# Side-chain swaps in a nanobody against ribonuclease VapC

The target, ribonuclease VapC from Gammaproteobacteria: MLDTNIVSYFFRKNETVLAKLNAISLENLCISSITAAELIYGAEKRKNAKLSEMVALFLASMEIYDWNYVVAQRYGKLRAELEKSGNVMGNLDLMIAAHALSQNCILVTNDNAFQMIQNLNIENWTLMK

The starting nanobody (both chains are numbered sequentially): EVQLQESGGGLVQAGGSLRLSCAASGSISNALLIGWYRQAPGKQREVVAVIYSSGSIDYVDSVKGRFTISRDNAKNTVYLQMNSLKPEDTAVYYCNVRNSDGLFLVEWGKGTLVTVSS

Computed backbone of the complex, before any changes:
Amino acid sequence: MLDTNIVSYFFRKNETVLAKLNAISLENLCISSITAAELIYGAEKRKNAKLSEMVALFLASMEIYDWNYVVAQRYGKLRAELEKSGNVMGNLDLMIAAHALSQNCILVTNDNAFQMIQNLNIENWTLMK
Amino acid sequence: EVQLQESGGGLVQAGGSLRLSCAASGSISNALLIGWYRQAPGKQREVVAVIYSSGSIDYVDSVKGRFTISRDNAKNTVYLQMNSLKPEDTAVYYCNVRNSDGLFLVEWGKGTLVTVSS
Repeated sequence: MLDTNIVSYFFRKNETVLAKLNAISLENLCISSITAAELIYGAEKRKNAKLSEMVALFLASMEIYDWNYVVAQRYGKLRAELEKSGNVMGNLDLMIAAHALSQNCILVTNDNAFQMIQNLNIENWTLMK
Repeated sequence: EVQLQESGGGLVQAGGSLRLSCAASGSISNALLIGWYRQAPGKQREVVAVIYSSGSIDYVDSVKGRFTISRDNAKNTVYLQMNSLKPEDTAVYYCNVRNSDGLFLVEWGKGTLVTVSS
């Protein structure tokens, strides 16, 4: 499951992200509908025809999982647990983390904040490791 | 579209060396990305070594200092020199030349099997 930052790195042709993405079959890639919403917002905000076309082509090729009621149940429990332990994360990031957990996906991100989430498998494709 | 044919694989003892070759059907001079990848049984394909369009070279940590990627643009050929081979290096090795930034327009060859015995 790719986060918005990783998709942005791919659009900018970041060398490491491109190399990592190249190894993975399309059937093993997905995004959350939350990530799709962020990409669409970014394209609408910038009013750039080339960016809008690139976002549309990317989304047409991707498996997009709907953020649904099952994910909402996971999110509510996860958020309550993090707040009880005094940990704070942005709401959209936490929605994406809950989605990756619900789908048993590896979350591909360069944001170390996701490491606070227990049982979440994370890969950083900006690093050759 | 560039067609690729890997060769040079085989059975080798741990600590041994192999040189893999990849013949491309077309020019590799303007490639966006040139790389070697590997897939062990029951695992996903992983990047091993890459040459970027800038000419910069990168390796996965597990092969740094042991493997060397190179190319010969005149022969449209990519190489992987593999030294100090370990049983963990056992996999089918694939080369890839990406000339386009088009999403998921990647074609893979048959690969070449490398088996490292203990």

Every structure and binding effect described here is a computational prediction, not a measurement.

1. The first mutant is L33Y+Y52Q+D58S. In the starting binder, L33 of CDR1 rests on target L18 and A19, while Y52 and D58 of CDR2 lie against target E15 and M128, respectively. With these swaps, the binder is predicted to hold the target far less firmly. No reliable docking arrangement emerges. Tyrosine may be too bulky opposite A19, but any of the swaps could be responsible. The starting sequence remains the working design.

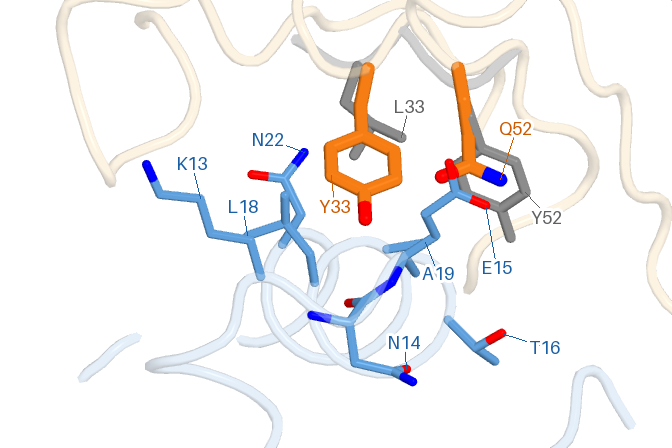
L33Y and Y52Q near target E15, L18 and A19, overlaid on the earlier pose, with old side chains gray, new ones orange and target residues blue. Each close-up shows one of several predicted models, with close polar atoms joined by dashes; the discussion ignores those that don't recur across predictions.

2. In L32V+Y52R+R98Y, the old L32 touches target L18, Y52 meets target E15, and R98 of CDR3 lies on target L18 while hydrogen-bonding to N22. The swaps may render the binder far less potent at binding than the working design. The model cannot place it with confidence. Arginine looks a natural partner for acidic E15, but any such benefit may be outweighed by losing the ring at 52 and the long donor at 98.

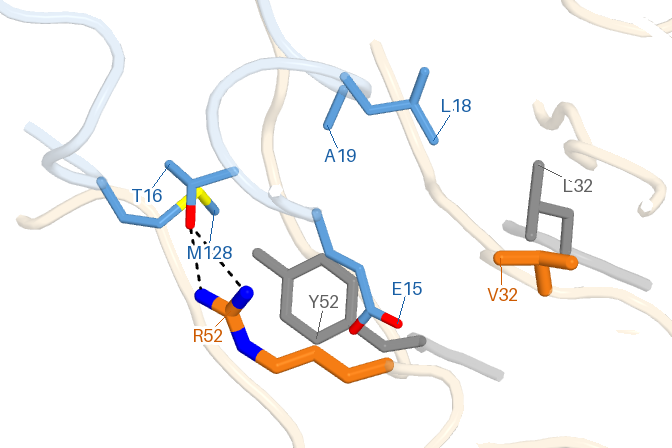
Y52R and L32V beside target E15, T16, L18 and A19.

3. L32S+Y52N+N96G shrinks the binder residues touching target L18 and E15, along with N96, a CDR3 hydrogen-bond partner of target N22. Its predicted effect is to weaken binding greatly. The binding geometry is uncertain. Serine and asparagine offer less nonpolar surface than the residues they replace, and glycine has no side chain to bond with, so several losses may add up.

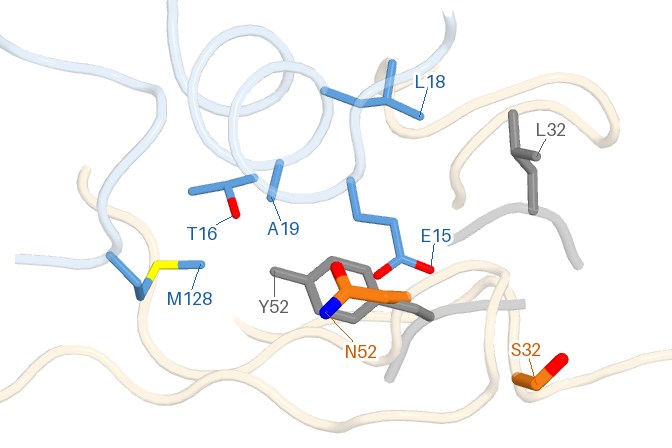
Y52N and L32S near target E15 and L18, overlaid on the earlier pose.

4. L32F+D58N+F104Q alters the binder's contacts with target L18, M128 and S61, respectively, the last made from CDR3. Against the working design, this mutant loses heavily on predicted affinity. No trustworthy complex is available to explain why. It enlarges one hydrophobic residue, removes a negative charge and trades a ring for an amide, and these effects cannot be separated.

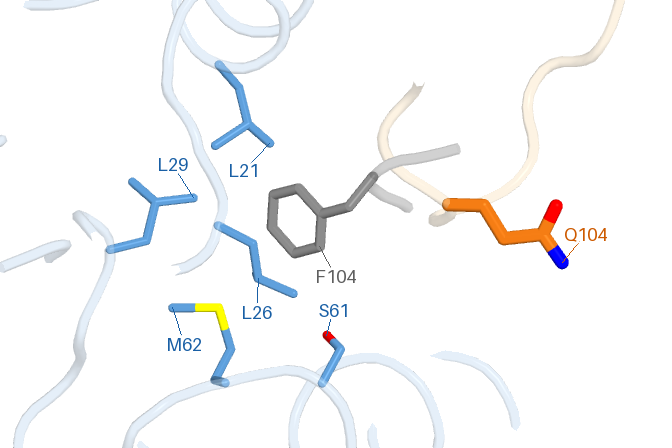
F104Q near target L21, L26, S61 and M62.

5. Next comes L32W+R98T+L103T. L32 and R98 share target L18, R98 also bonds to target N22, and L103 of CDR3 nestles against target F10 and F58. Introduced into the working design, the swaps produce a loss in predicted binding. W32 spreads across target K13, E15 and L18, and the binder's CDR2 gains contacts, but neither threonine keeps a steady hold and F104 leaves target S61. Extra contact elsewhere apparently cannot make up for a loosened CDR3.

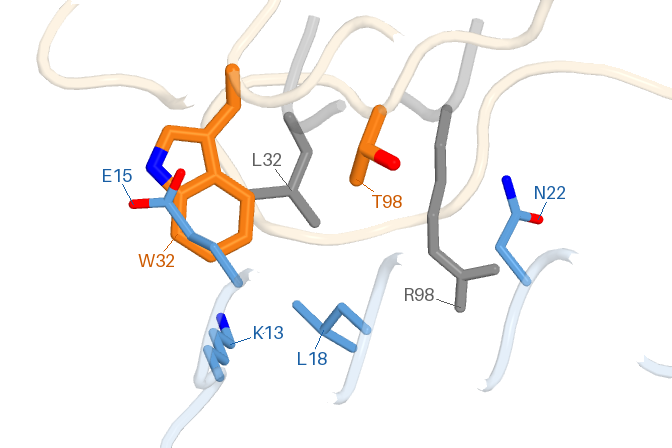
L32W and R98T with target K13, E15, L18 and N22.

6. N96S+V106G changes two CDR3 residues that meet target N22, N96 through a hydrogen bond and V106 through packing. The pair is worth a look, because it improves predicted binding. S96 preserves the hydrogen bond with a shorter side chain, while G106 has no lasting contact. Less crowding around N22, or a more pliable loop, may help, though neither swap is tested alone. This mutant becomes the working design.

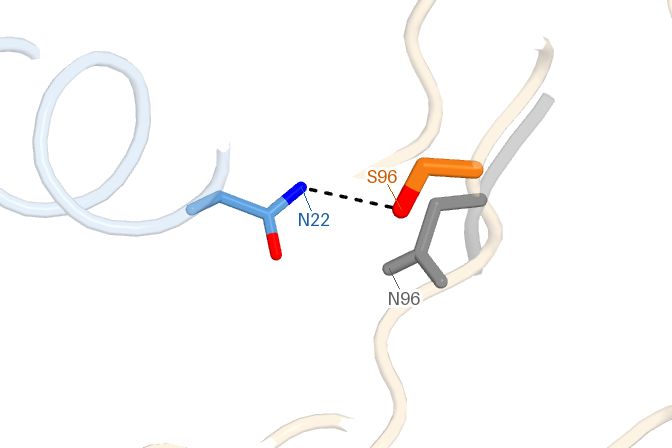
N96S beside target N22.

7. In L32V+D58E+G102T, L32 by now has no steady target contact, D58 leans on target M128, and G102 of CDR3 only grazes target F10. With these swaps, the modelled binder holds the target more firmly. E58 keeps M128 and adds a hydrogen bond to target T16, plausibly thanks to its extra methylene. The binder's Y52 gains a bond to the target's E15 backbone and packing on A19, and R98 settles against target N22. V32 and T102 make no stable contact, so any contribution from them is probably indirect. All three swaps are carried forward.

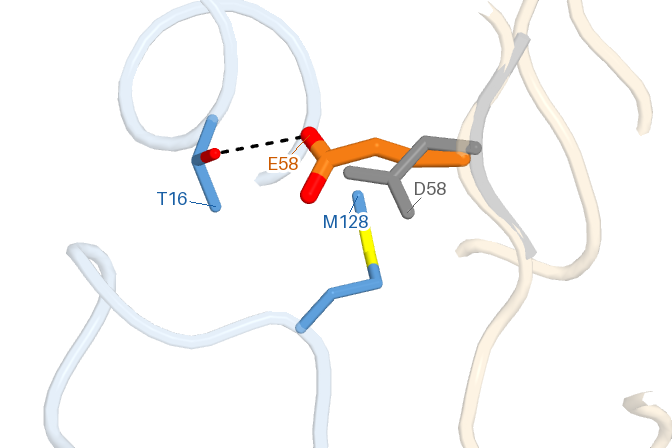
D58E with target T16 and M128.

8. L33K+Y52R+L103G replaces L33, which covers target A19; Y52, which lies on target E15 and A19 and bonds to the E15 backbone; and L103, which sits among target F10, L21, L26 and F58. The swaps may leave the binder far less potent at binding. No dependable pose is found. Positive charges are probably a poor match for the methyl group of A19, and glycine cannot fill a hydrophobic patch as leucine does.

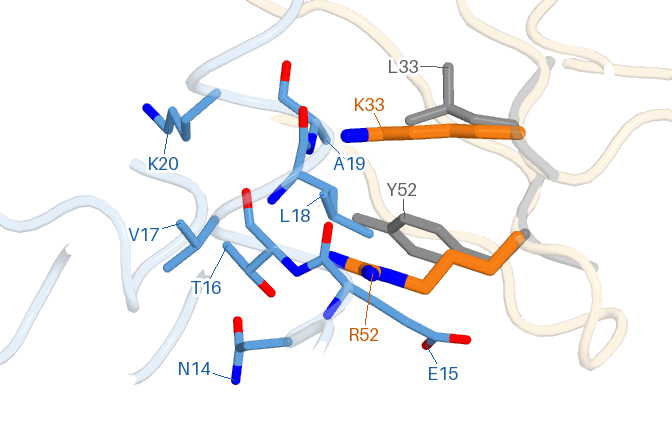
Y52R and L33K near target E15, T16 and A19, overlaid on the earlier pose.

9. E58F+L105N involves E58, with its bond to target T16 and packing on M128, and L105 of CDR3, which touches target N22. What the pair does to computed binding is weaken it sharply. The binder adopts a different pose, in which neither new residue steadily meets the target. Phenylalanine cannot replace a carboxylate's hydrogen bond, which may help set the binder's orientation.

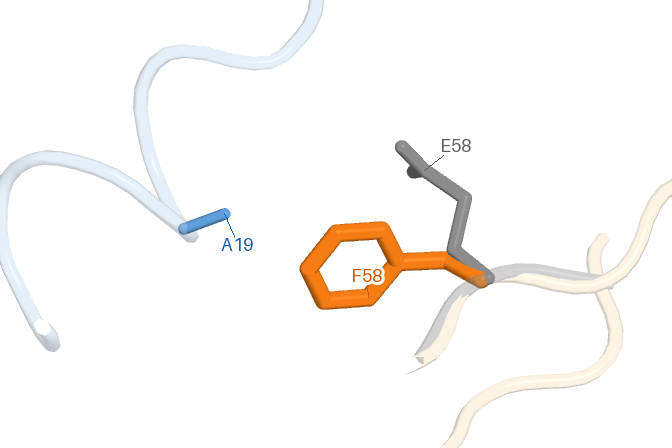
E58F near target A19, with the old binder overlaid on the new pose.

10. In Y52R+Y59F+L105F, the old Y52 engages target E15 and A19, Y59 of CDR2 just brushes target M128, and L105 rests on target N22. This mutant loses to the working design by a wide margin on predicted affinity. R52 forms a salt bridge with target E15 and a hydrogen bond to T16, and binder S53 also bonds to E15. However, the binder's V50 leaves target A19, S54 loses its bond to E15, and E58 loses T16. F59 stays marginal and F105 has no steady contact. The new salt bridge seems to come at the expense of an existing network.

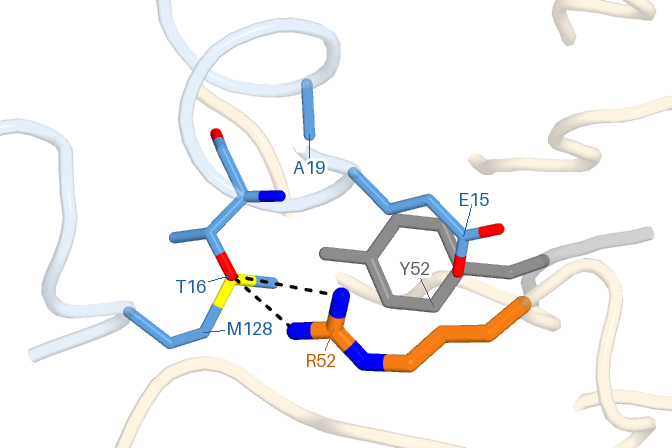
Y52R with target E15, T16, A19 and M128.

11. L33S+S96T+F104W changes the residue covering target A19, the serine bonded to target N22, and a ring lying on target L26 and S61. Together the swaps produce a large loss in predicted binding. The complex is too uncertain to read contacts from. Serine may leave A19 poorly covered, while threonine's methyl or tryptophan's larger ring could crowd CDR3.

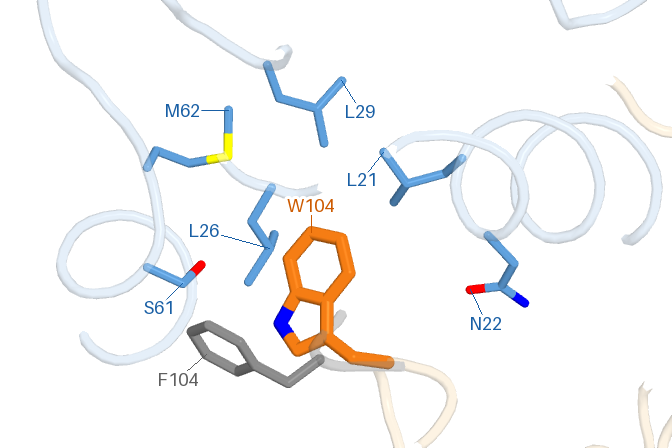
F104W near target L21, L26, S61 and M62.

12. E58D+R98Y restores the original aspartate where E58 meets target T16 and M128, and replaces the arginine that holds target N22. It is worth a look, because it severely impairs predicted binding. D58 keeps M128 but not T16, consistent with its shorter reach. Y98 lies on target L18 instead of N22. Binder L103 and F104 pick up hydrophobic contacts, but D101 loses its salt bridge with target K13 and Y52 its bond to the E15 backbone. The added packing seems a poor trade for these polar links.

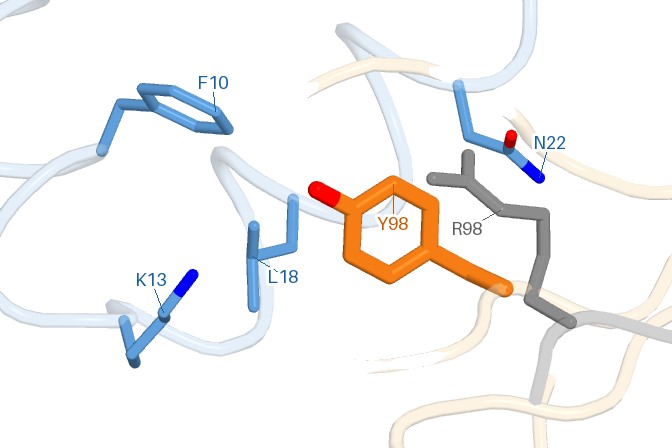
R98Y with target F10, K13, L18 and N22.

13. Y52V+F104V replaces the rings that lie on target E15 and A19 and on target L26 and S61. With valine at both sites, the binder is expected to hold the target much less firmly. V52 still touches E15 but loses A19 and, lacking a hydroxyl, the backbone bond. V104 makes no lasting contact, and binder D101 slips off target L18. Hydrophobic character alone appears insufficient at 52.

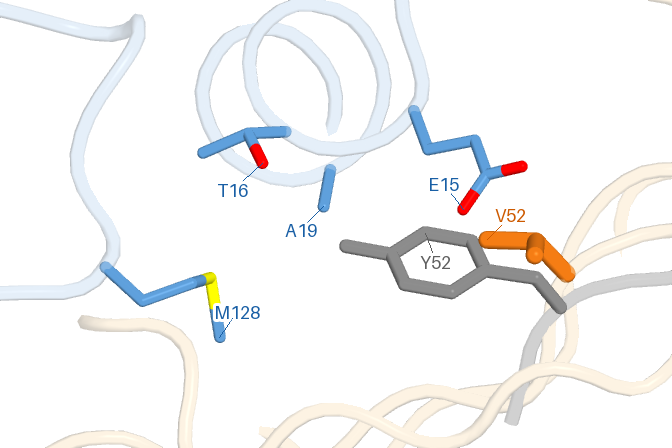
Y52V with target E15, T16 and A19.

14. Y52G+S96I+F104Y alters those same rings, plus the serine bonded to target N22. The swaps may make the binder much less potent at binding. G52 and I96 scarcely reach target E15 and N22, respectively, and Y104 has no steady partner. The binder's framework residue Y37 also loses its bond to N22, and S54 its bond to E15. Binder L33 and Y37 find new packing, which apparently cannot replace the lost hydrogen bonds.

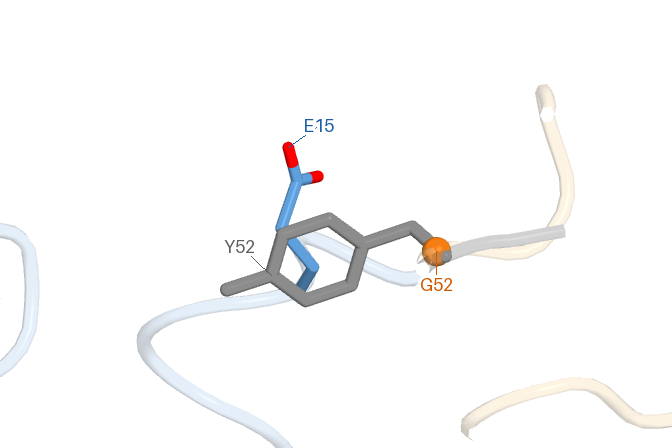
Y52G near target E15, with the old binder overlaid on the new pose.

15. R98L+L105T changes two residues that press on target N22, with R98 also hydrogen-bonding to it. The computed effect is to weaken binding greatly. No convincing pose results. Leucine's side chain cannot donate a hydrogen bond, and threonine and tyrosine at 98 also failed to hold N22, which suggests that arginine's reach and polar tip both matter.

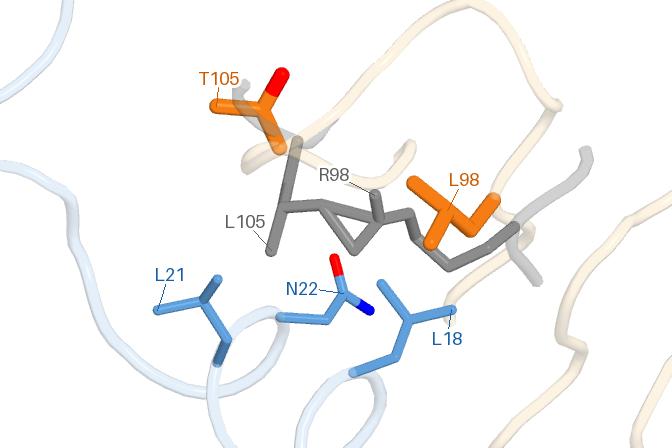
R98L and L105T near target L18, L21 and N22.

16. In Y52H+S96N+D101E, Y52 starts on target E15 and A19, S96 bonds to target N22, and D101 of CDR3 touches target K13 and L18, forming a salt bridge with K13. Against the working design, this mutant loses on predicted affinity. N96 keeps the hydrogen bond and E101 the salt bridge, though not the L18 contact. H52 retains only packing on E15, and binder R98 no longer packs against N22. Preserving so much of the chemistry may be why the drop is milder than most.

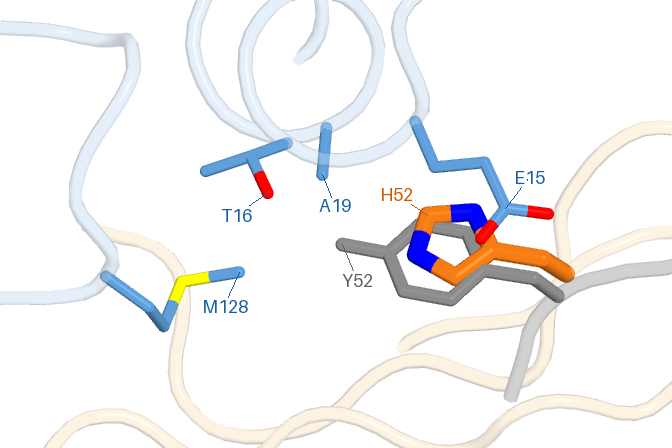
Y52H with target E15, T16 and A19.

17. N30S+F104L+L105P changes N30 of CDR1, which has no steady target contact; F104, which lies on target L26 and S61; and L105, which lies on target N22. Introduced into the working design, the swaps produce a gain in predicted binding. None of the new residues steadily touches the target, so their own contacts do not explain it. Elsewhere, binder R98 gains target L18 as D101 leaves it, and framework W108 reaches target A23. Proline restricts the backbone and may favor a better-fitting CDR3 shape. All three swaps are kept.

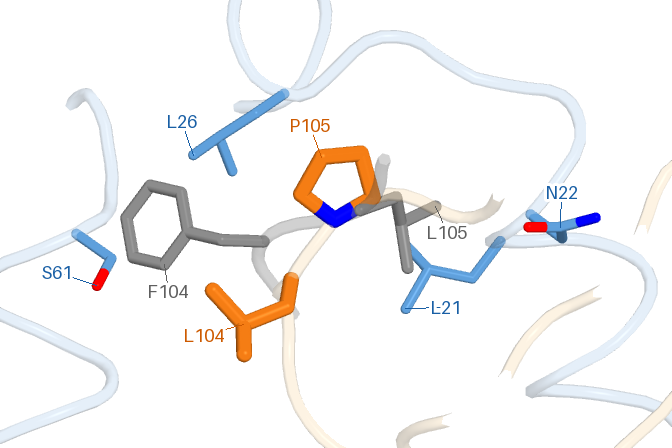
F104L and L105P near target L21, N22, L26 and S61.

18. Y52R+Y59F again replaces the tyrosine bonded to the target's E15 backbone and the one skimming target M128, this time leaving position 105 alone. The pair is worth a look, because it strongly impairs predicted binding. R52 touches target E15 and bonds to T16, without a salt bridge. Binder S53 takes over from S54 at E15, E58 again loses T16, and V60 leaves target M128. Since F59 remains peripheral, the likelier cause is arginine displacing E58 as the partner of T16 while giving up tyrosine's contacts.

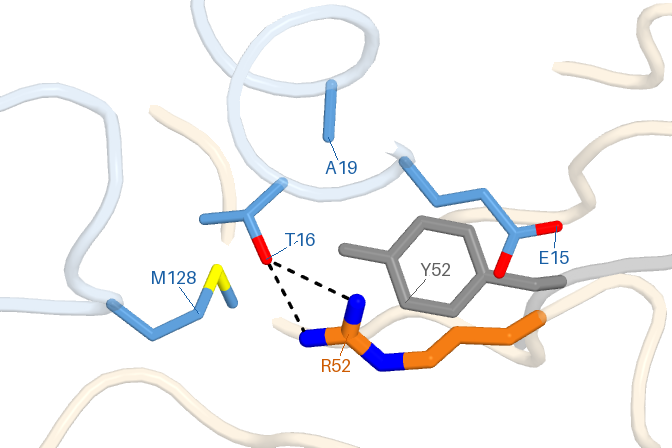
Y52R beside target E15, T16, A19 and M128.

The best design overall is mutant 17, which carries N30S+L32V+D58E+N96S+G102T+F104L+L105P+V106G. It has a confidently modelled interface and is predicted to bind far better than the start.

Final sequence: EVQLQESGGGLVQAGGSLRLSCAASGSISSAVLIGWYRQAPGKQREVVAVIYSSGSIEYVDSVKGRFTISRDNAKNTVYLQMNSLKPEDTAVYYCSVRNSDTLLPGEWGKGTLVTVSS

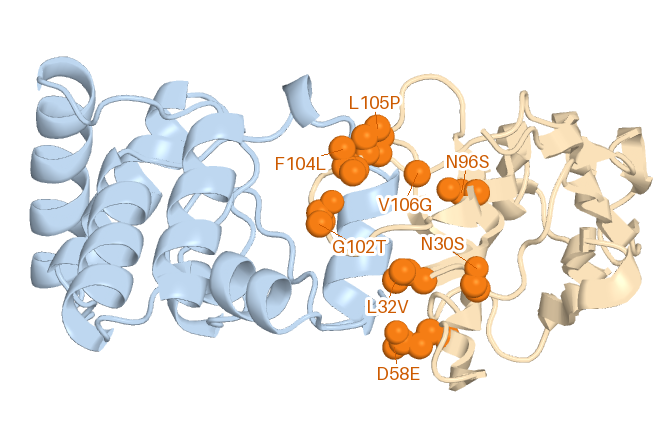
The final complex, with the target pale blue, the binder pale orange and side chains that differ from the start as orange spheres.

The predictions favor a binder that grips the target's helical stretch from E15 to A23. Target N22 takes hydrogen bonds from binder Y37, a small polar S96 and a long R98. Target A19 suits nonpolar cover from L33, V50 and the ring of Y52. Target E15 bonds to Y52 and S54, and T16 is reached by glutamate at 58 but not by aspartate.

Around this core, the models favor an acidic residue at 101 for target K13, and leucine at 103 for target F10, L21 and F58. The binder's framework contributes too: V47, V60 and D61 meet the target's loop at M128, and W108 covers target N22 and A23. Binder positions 104 to 106 need no steady contact and may matter more for loop shape.

The predictions argue against replacing Y52, even with an arginine that complements E15, and against replacing R98 or L33, shrinking L103, or putting large hydrophobic residues at 58 or 96. Because every mutant combines swaps, these preferences are inferred from recurring contacts and outcomes, not from isolated changes.